# Changes to a nanobody directed at a Veillonella beta-sandwich protein

The target was an LtfC/p132/Gp6 beta-sandwich domain-containing protein from Veillonella, possibly represented here by a single domain.

Target sequence: MKEYDFNLHIGQDYGLTYVIEGGGPYDGCTAIMKIRRKPDTVAILTVDGVIEGNRITFRINGNDTVNKVDAKDVHQYDAFIYNDEHSIKLGFGEVNIIQDIARH

Starting nanobody: QVQLVESGGGLVQAGGSLRLSCAASGSISRNNVMGWYRQAPGKQRELVATIFDGGGTRYADSVKGRFTISRDNAKNTVYLQMNSLKPEDTAVYYCRHLPLGDTLSIAYWGQGTQVTVSS

The site lay across several target strands and adjoining loops, and included nonpolar or aromatic residues (Ile32, Phe80, Tyr82), basic residues (Lys34, Arg36, Lys89) and acidic residues (Asp40, Asp48, Asp84, Glu85). All structures and outcomes below were model predictions, and none was tested experimentally. Every change was made in the binder, each time starting from the running best.

## Variant 1

With asparagine 31 to isoleucine and leucine 104 to proline, the predicted bond with the target was weaker than in the starting design. Asn31 had hydrogen-bonded to target Lys34, and Leu104 had rested against target His86 and Ile88. No reliable complex emerged, leaving the cause unresolved.

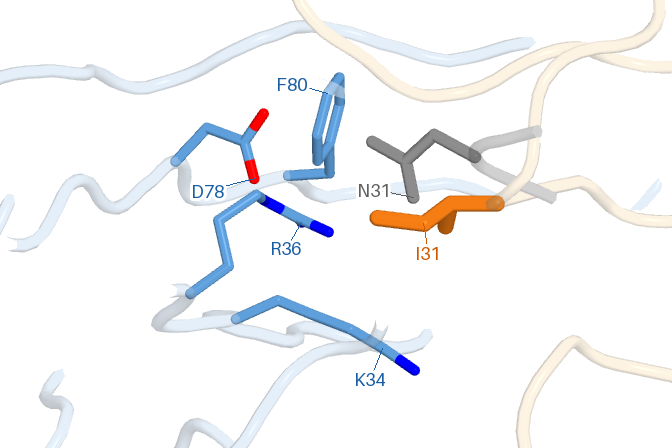
Asparagine 31 to isoleucine near target Lys34 and Arg36, with the old side chain gray, the new one orange and target residues blue. Throughout, dashed lines are the polar contacts of just the one model drawn; the text counts only contacts that most of the models share.

## Variant 2

With asparagine 32 to serine, phenylalanine 52 to leucine and glycine 101 to arginine, the binder's predicted hold was stronger, and all three changes were kept. The contacts did not explain the gain. Ser32 had no steady partner, Leu52 only grazed target Ile32 and Thr46 where phenylalanine had packed, and Arg101 remained as peripheral as glycine.

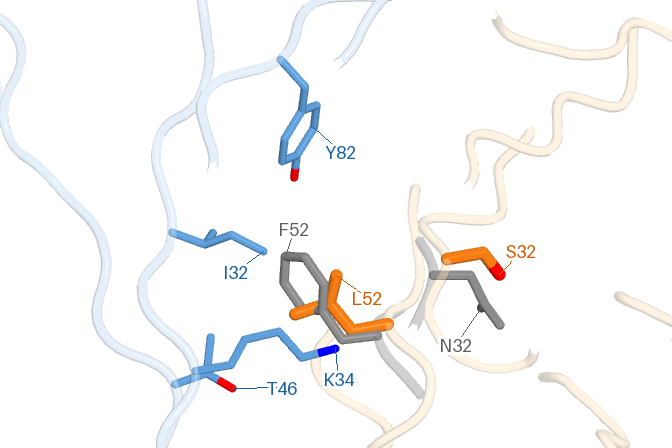
Phenylalanine 52 to leucine and asparagine 32 to serine near target Ile32, Lys34 and Tyr82.

## Variant 3

The variant combining leucine 104 to proline and isoleucine 106 to aspartate was predicted to bind far worse. Both original CDR3 residues had bordered target His86, and the variant could not be placed reliably. Proline may have distorted the neighbouring backbone pairing, or aspartate may have repelled target Glu85.

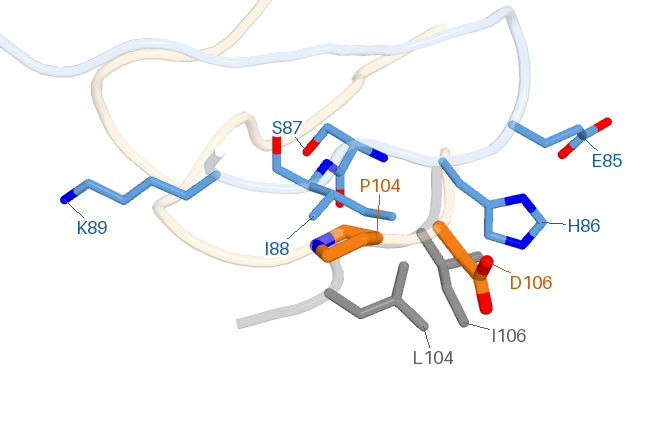
Leucine 104 to proline and isoleucine 106 to aspartate, overlaid on the earlier pose near target Glu85 and His86.

## Variant 4

With asparagine 31 to isoleucine, leucine 52 to phenylalanine and glycine 56 to isoleucine, the modelled bond was far weaker than in the running best. Of the replaced residues, only Asn31 had made a firm contact, with target Lys34. The new arrangement was too uncertain to explain the loss.

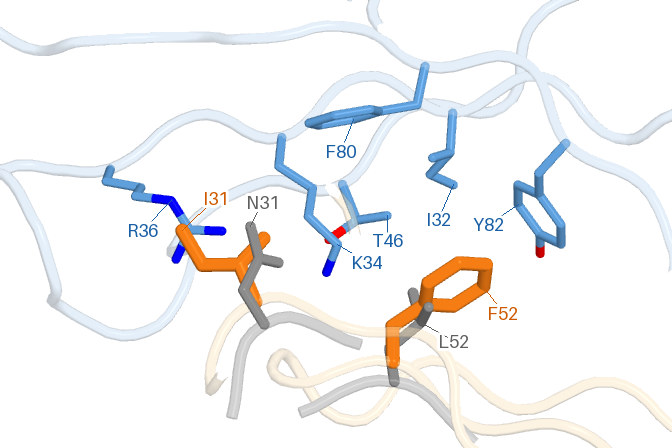
Leucine 52 to phenylalanine and asparagine 31 to isoleucine near target Ile32, Lys34 and Tyr82.

## Variant 5

Changing arginine 96 to tyrosine and proline 99 to tyrosine left the predicted hold far weaker. Arg96 had hydrogen-bonded to the backbone of target Asp84, and the Pro99 backbone to target Ser87. No dependable pose was found, perhaps because the bulky rings disturbed CDR3.

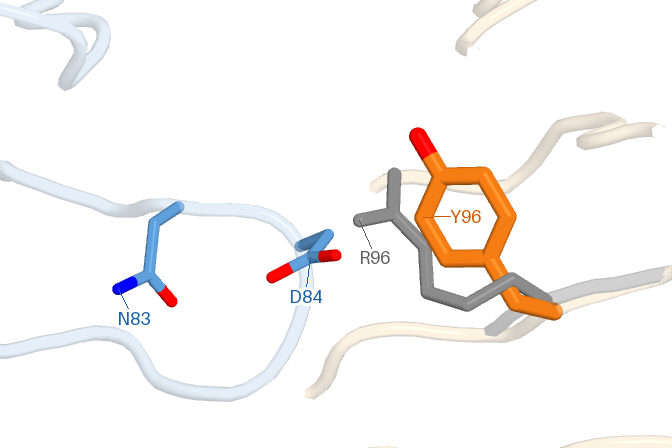
Arginine 96 to tyrosine, overlaid on the earlier pose near target Asn83 and Asp84.

## Variant 6

With arginine 58 to histidine and arginine 96 to isoleucine, the nanobody was expected to bind far worse. His58 lay against target Thr30 instead of forming a salt bridge with target Asp48, while Ile96 touched target Asp84 without the former hydrogen bond. Packing apparently compensated poorly for these polar links.

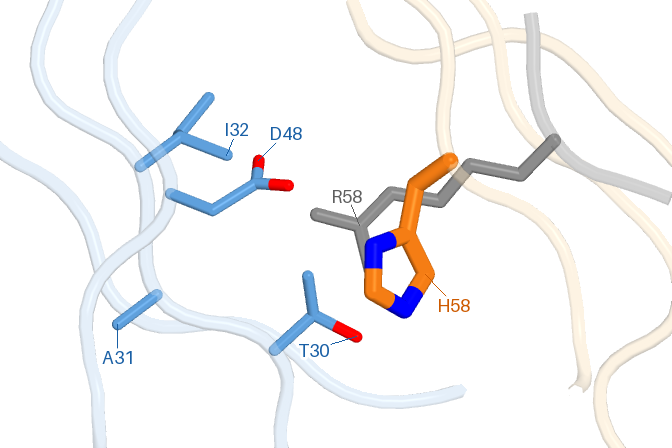
Arginine 58 to histidine near target Thr30 and Asp48.

## Variant 7

With leucine 52 to aspartate and leucine 100 to isoleucine, the computed bond was far weaker than in the running best. Leu52 had brushed target Ile32, and Leu100 had leaned on target Phe80. A charge beside a nonpolar surface or altered branching could have hurt, but no trustworthy complex was available to check.

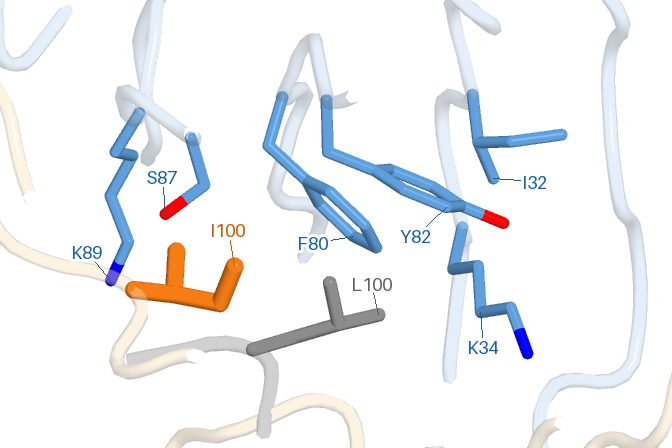
Leucine 100 to isoleucine near target Phe80 and Tyr82.

## Variant 8

Changing glycine 54 to aspartate and glycine 56 to isoleucine strengthened the predicted hold, and both were carried forward. Where the glycines had offered little contact, Asp54 hydrogen-bonded to target Thr46 and Ile56 packed against it. The pair plausibly suited threonine, which carries both a hydroxyl and a methyl group.

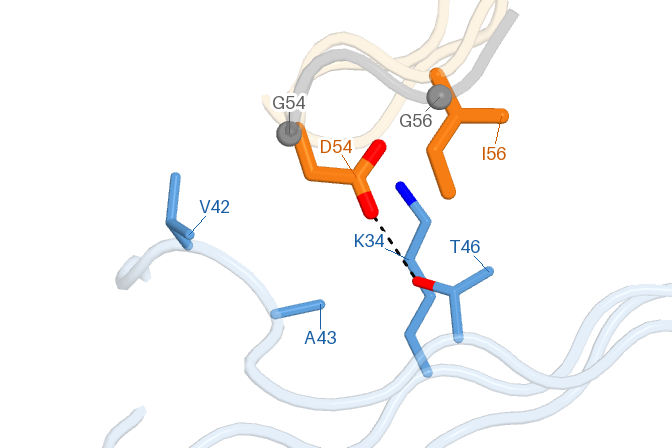
Glycine 54 to aspartate and glycine 56 to isoleucine near target Val42 and Thr46.

## Variant 9

The variant with methionine 34 to threonine and arginine 101 to glycine was predicted to bind worse. Binder position 34 had no steady target contact in either form, and Gly101 kept the backbone hydrogen bond to target Lys89. The effect may have been indirect, as binder Tyr37 lost its hydrogen bond to target Asp84.

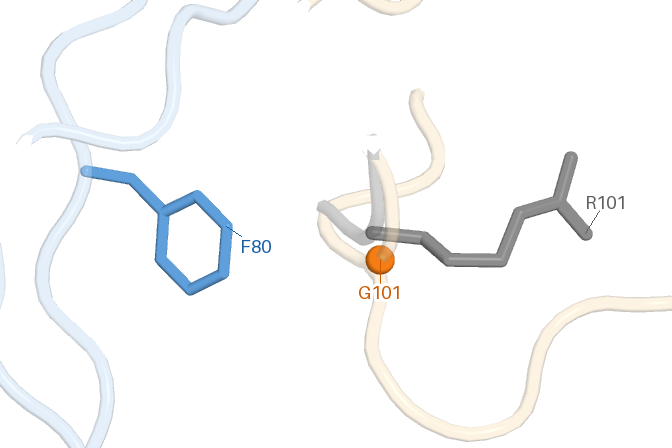
Arginine 101 to glycine near target Phe80.

## Variant 10

With leucine 52 to tyrosine and leucine 104 to alanine, the predicted bond was about as strong as in the running best, which was retained. Tyr52 added a hydrogen bond to target Tyr82, whereas the shorter Ala104 gave up packing against target His86. Gain and loss may have cancelled.

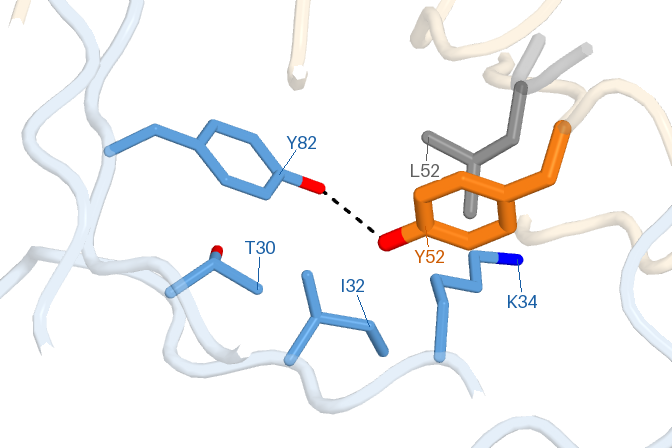
Leucine 52 to tyrosine near target Ile32 and Tyr82.

## Variant 11

With asparagine 31 to isoleucine, leucine 52 to tyrosine and isoleucine 106 to lysine, the modelled hold was stronger, giving a new running best. Tyr52 gained both packing and a hydrogen bond with target Tyr82, a plausible but unisolated source of the improvement. Ile31 still touched target Arg36 without asparagine's hydrogen bond, and Lys106 met target His86 more loosely than isoleucine had.

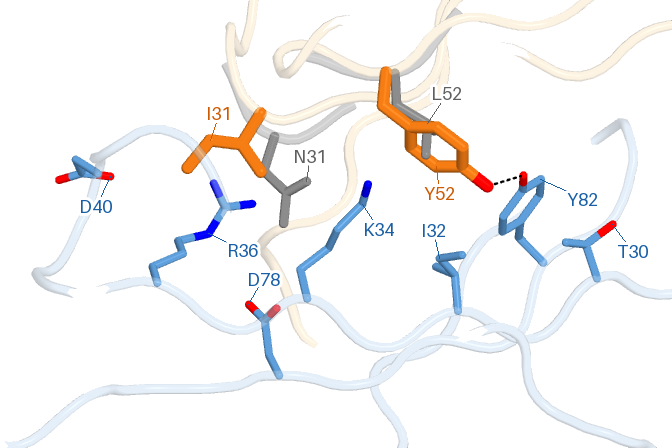
Leucine 52 to tyrosine and asparagine 31 to isoleucine near target Arg36 and Tyr82.

## Variant 12

The variant combining tyrosine 52 to phenylalanine, arginine 58 to lysine and arginine 101 to glycine was predicted to bind far worse. Phe52 preserved the packing but lacked the hydroxyl that had bonded to target Tyr82. Positions 58 and 101 lost their salt bridges to target Asp48 and Asp40, respectively, so several polar losses may have contributed.

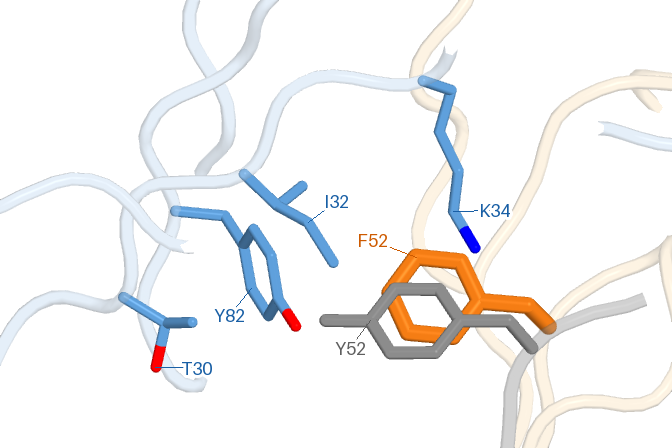
Tyrosine 52 to phenylalanine near target Ile32 and Tyr82.

## Variant 13

With isoleucine 31 to threonine, leucine 98 to phenylalanine and alanine 107 to threonine, the computed bond was far weaker than in the running best. Ile31 had contacted target Arg36, Leu98 had nestled among target Tyr82, His86 and Ser87, and Ala107 had paired with target Glu85. Larger CDR3 side chains may not have fitted, although no reliable pose supported this.

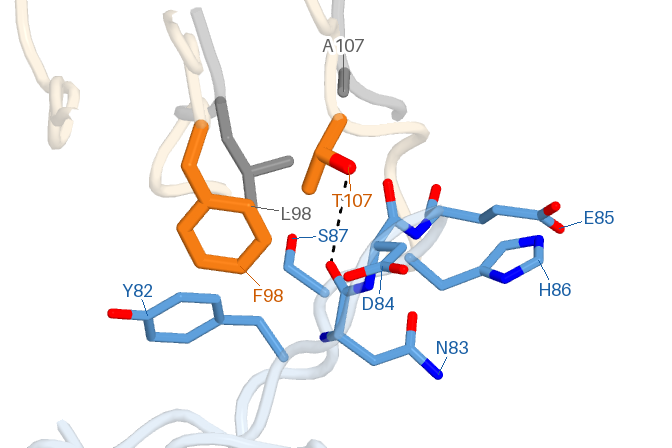
Leucine 98 to phenylalanine and alanine 107 to threonine near target Tyr82, Glu85 and His86.

## Variant 14

Changing arginine 30 to phenylalanine and arginine 58 to lysine strengthened the predicted hold, and both were kept. Arg30 had hydrogen-bonded to the backbone of target Asp40 but sat near the like charge of target Arg36. Phe30 instead lay against target Thr41 and Val42, probably replacing repulsion with nonpolar contact. Here Lys58 preserved the salt bridge to target Asp48.

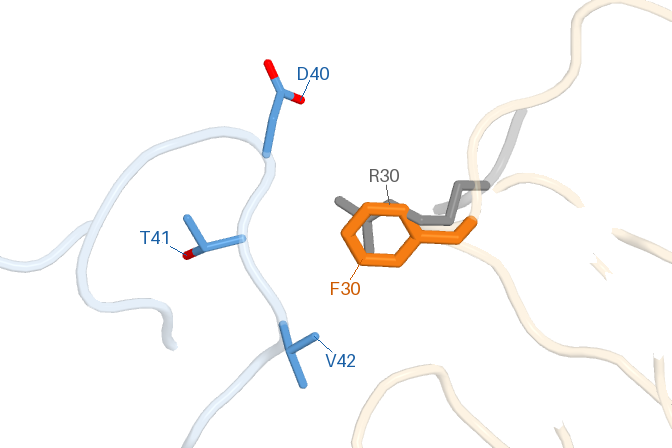
Arginine 30 to phenylalanine near target Asp40, Thr41 and Val42.

## Variant 15

With phenylalanine 30 to valine and tyrosine 52 to arginine, the nanobody was expected to bind far worse. The smaller Val30 no longer reached target Thr41 and Val42. Arg52 still hydrogen-bonded to target Tyr82, but packed less widely and brought a presumably repulsive charge close to target Lys34.

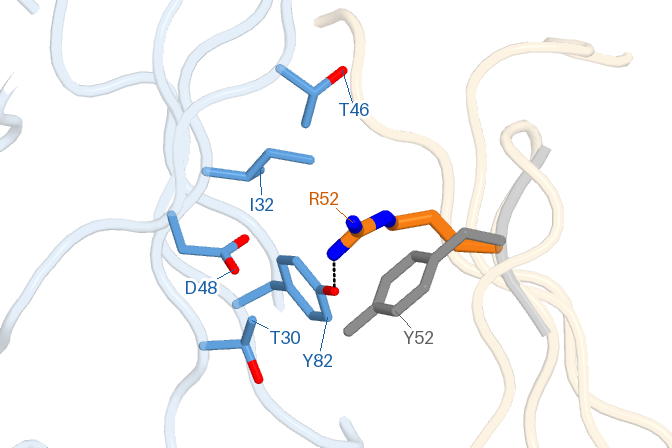
Tyrosine 52 to arginine near target Ile32 and Tyr82, with the old binder overlaid on the new pose.

## Variant 16

With threonine 103 to serine and alanine 107 to valine, the predicted bond was far weaker than in the running best. Both positions kept their backbone hydrogen bonds, to target Lys89 and Glu85, so local contacts explained little. Val107 also touched target Asp84 and may have nudged the framework, where binder Arg45 lost its salt bridge to target Glu85.

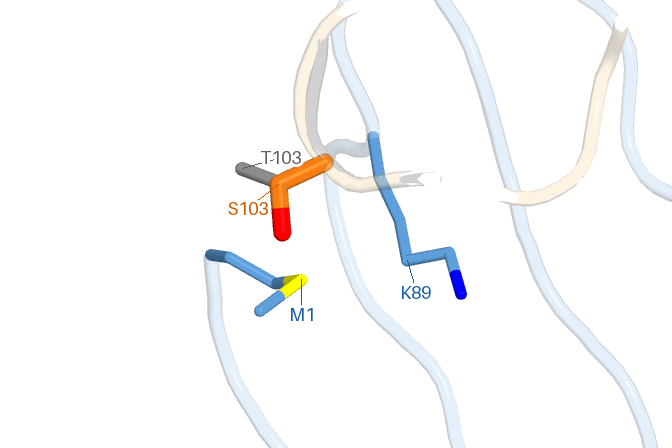
Threonine 103 to serine near target Met1 and Lys89.

## Variant 17

Changing leucine 100 to glutamate and arginine 101 to asparagine left the modelled hold far weaker. Glu100 stayed against target Phe80 and gained salt bridges to target Lys34 and Arg36, but binder Asp54 lost its own bridge to that lysine. Asn101 lost arginine's links to target Asp40 and Lys89. These losses, or the cost of burying a charge, apparently outweighed the new ion pairs.

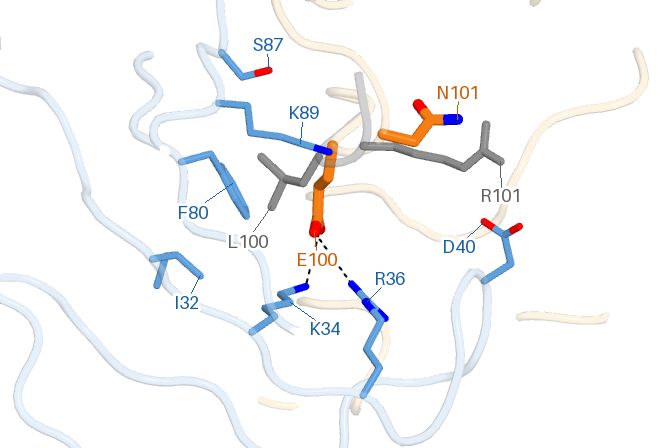
Leucine 100 to glutamate and arginine 101 to asparagine near target Lys34, Asp40 and Phe80.

## Variant 18

The variant with isoleucine 31 to methionine and tyrosine 52 to serine was predicted to bind far worse. Met31 kept contact with target Arg36 and exchanged target Asp40 for Lys34 and Phe80. Ser52 lost all of tyrosine's steady contacts, suggesting that a hydroxyl needed the ring's reach to engage target Tyr82.

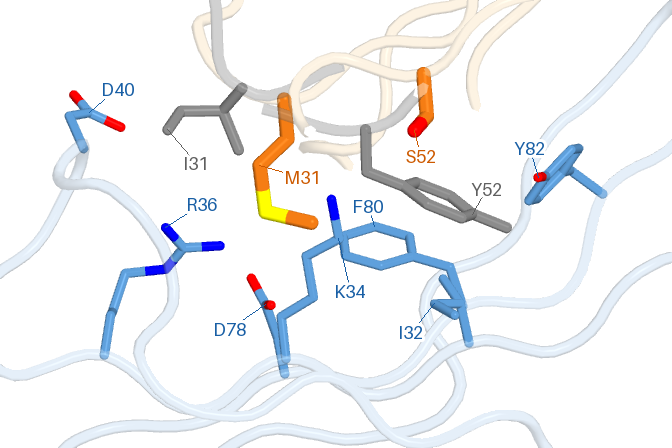
Isoleucine 31 to methionine and tyrosine 52 to serine near target Arg36, Phe80 and Tyr82.

## The final design

Variant 14 was the overall best, with a confidently modelled interface and far better predicted binding than the starting nanobody. It differed from the start by carrying Phe30, Ile31, Ser32, Tyr52, Asp54, Ile56, Lys58, Arg101 and Lys106.

Final sequence: QVQLVESGGGLVQAGGSLRLSCAASGSISFISVMGWYRQAPGKQRELVATIYDDGITKYADSVKGRFTISRDNAKNTVYLQMNSLKPEDTAVYYCRHLPLRDTLSKAYWGQGTQVTVSS

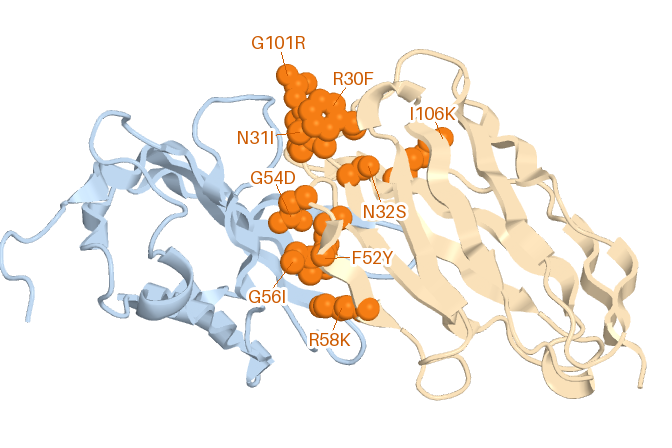
The final complex, with the target pale blue, the binder pale orange and side chains that differ from the start as orange spheres.

## What the predictions favored

The predictions favored a CDR3 whose backbone at positions 103, 105 and 107 paired with target Lys89, Ser87 and Glu85. Binder Leu98 and Leu100 covered target Tyr82 and Phe80, while binder Tyr37, Arg45, Arg96 and Trp109 engaged the target loop at Asp84 and Glu85.

In the other binder loops, they favored tyrosine at 52 for packing and hydrogen bonding with target Tyr82, and a large nonpolar side chain at 30 against target Thr41 and Val42. Charges were complementary, with binder acids at 53 and 54 facing target Lys34, and binder bases at 58 and 101 facing target Asp48 and Asp40.

The predictions disfavored variants with small or charged residues at binder position 52, glycine at 101, proline at 104, added bulk at 98 or 107, or replacement of Arg96 or Leu100. Because changes always came in groups, these preferences remained inferences. Context also mattered, since binder Ile31, Ile56 and Lys58 each appeared in a variant predicted to be weaker before being kept in another combination.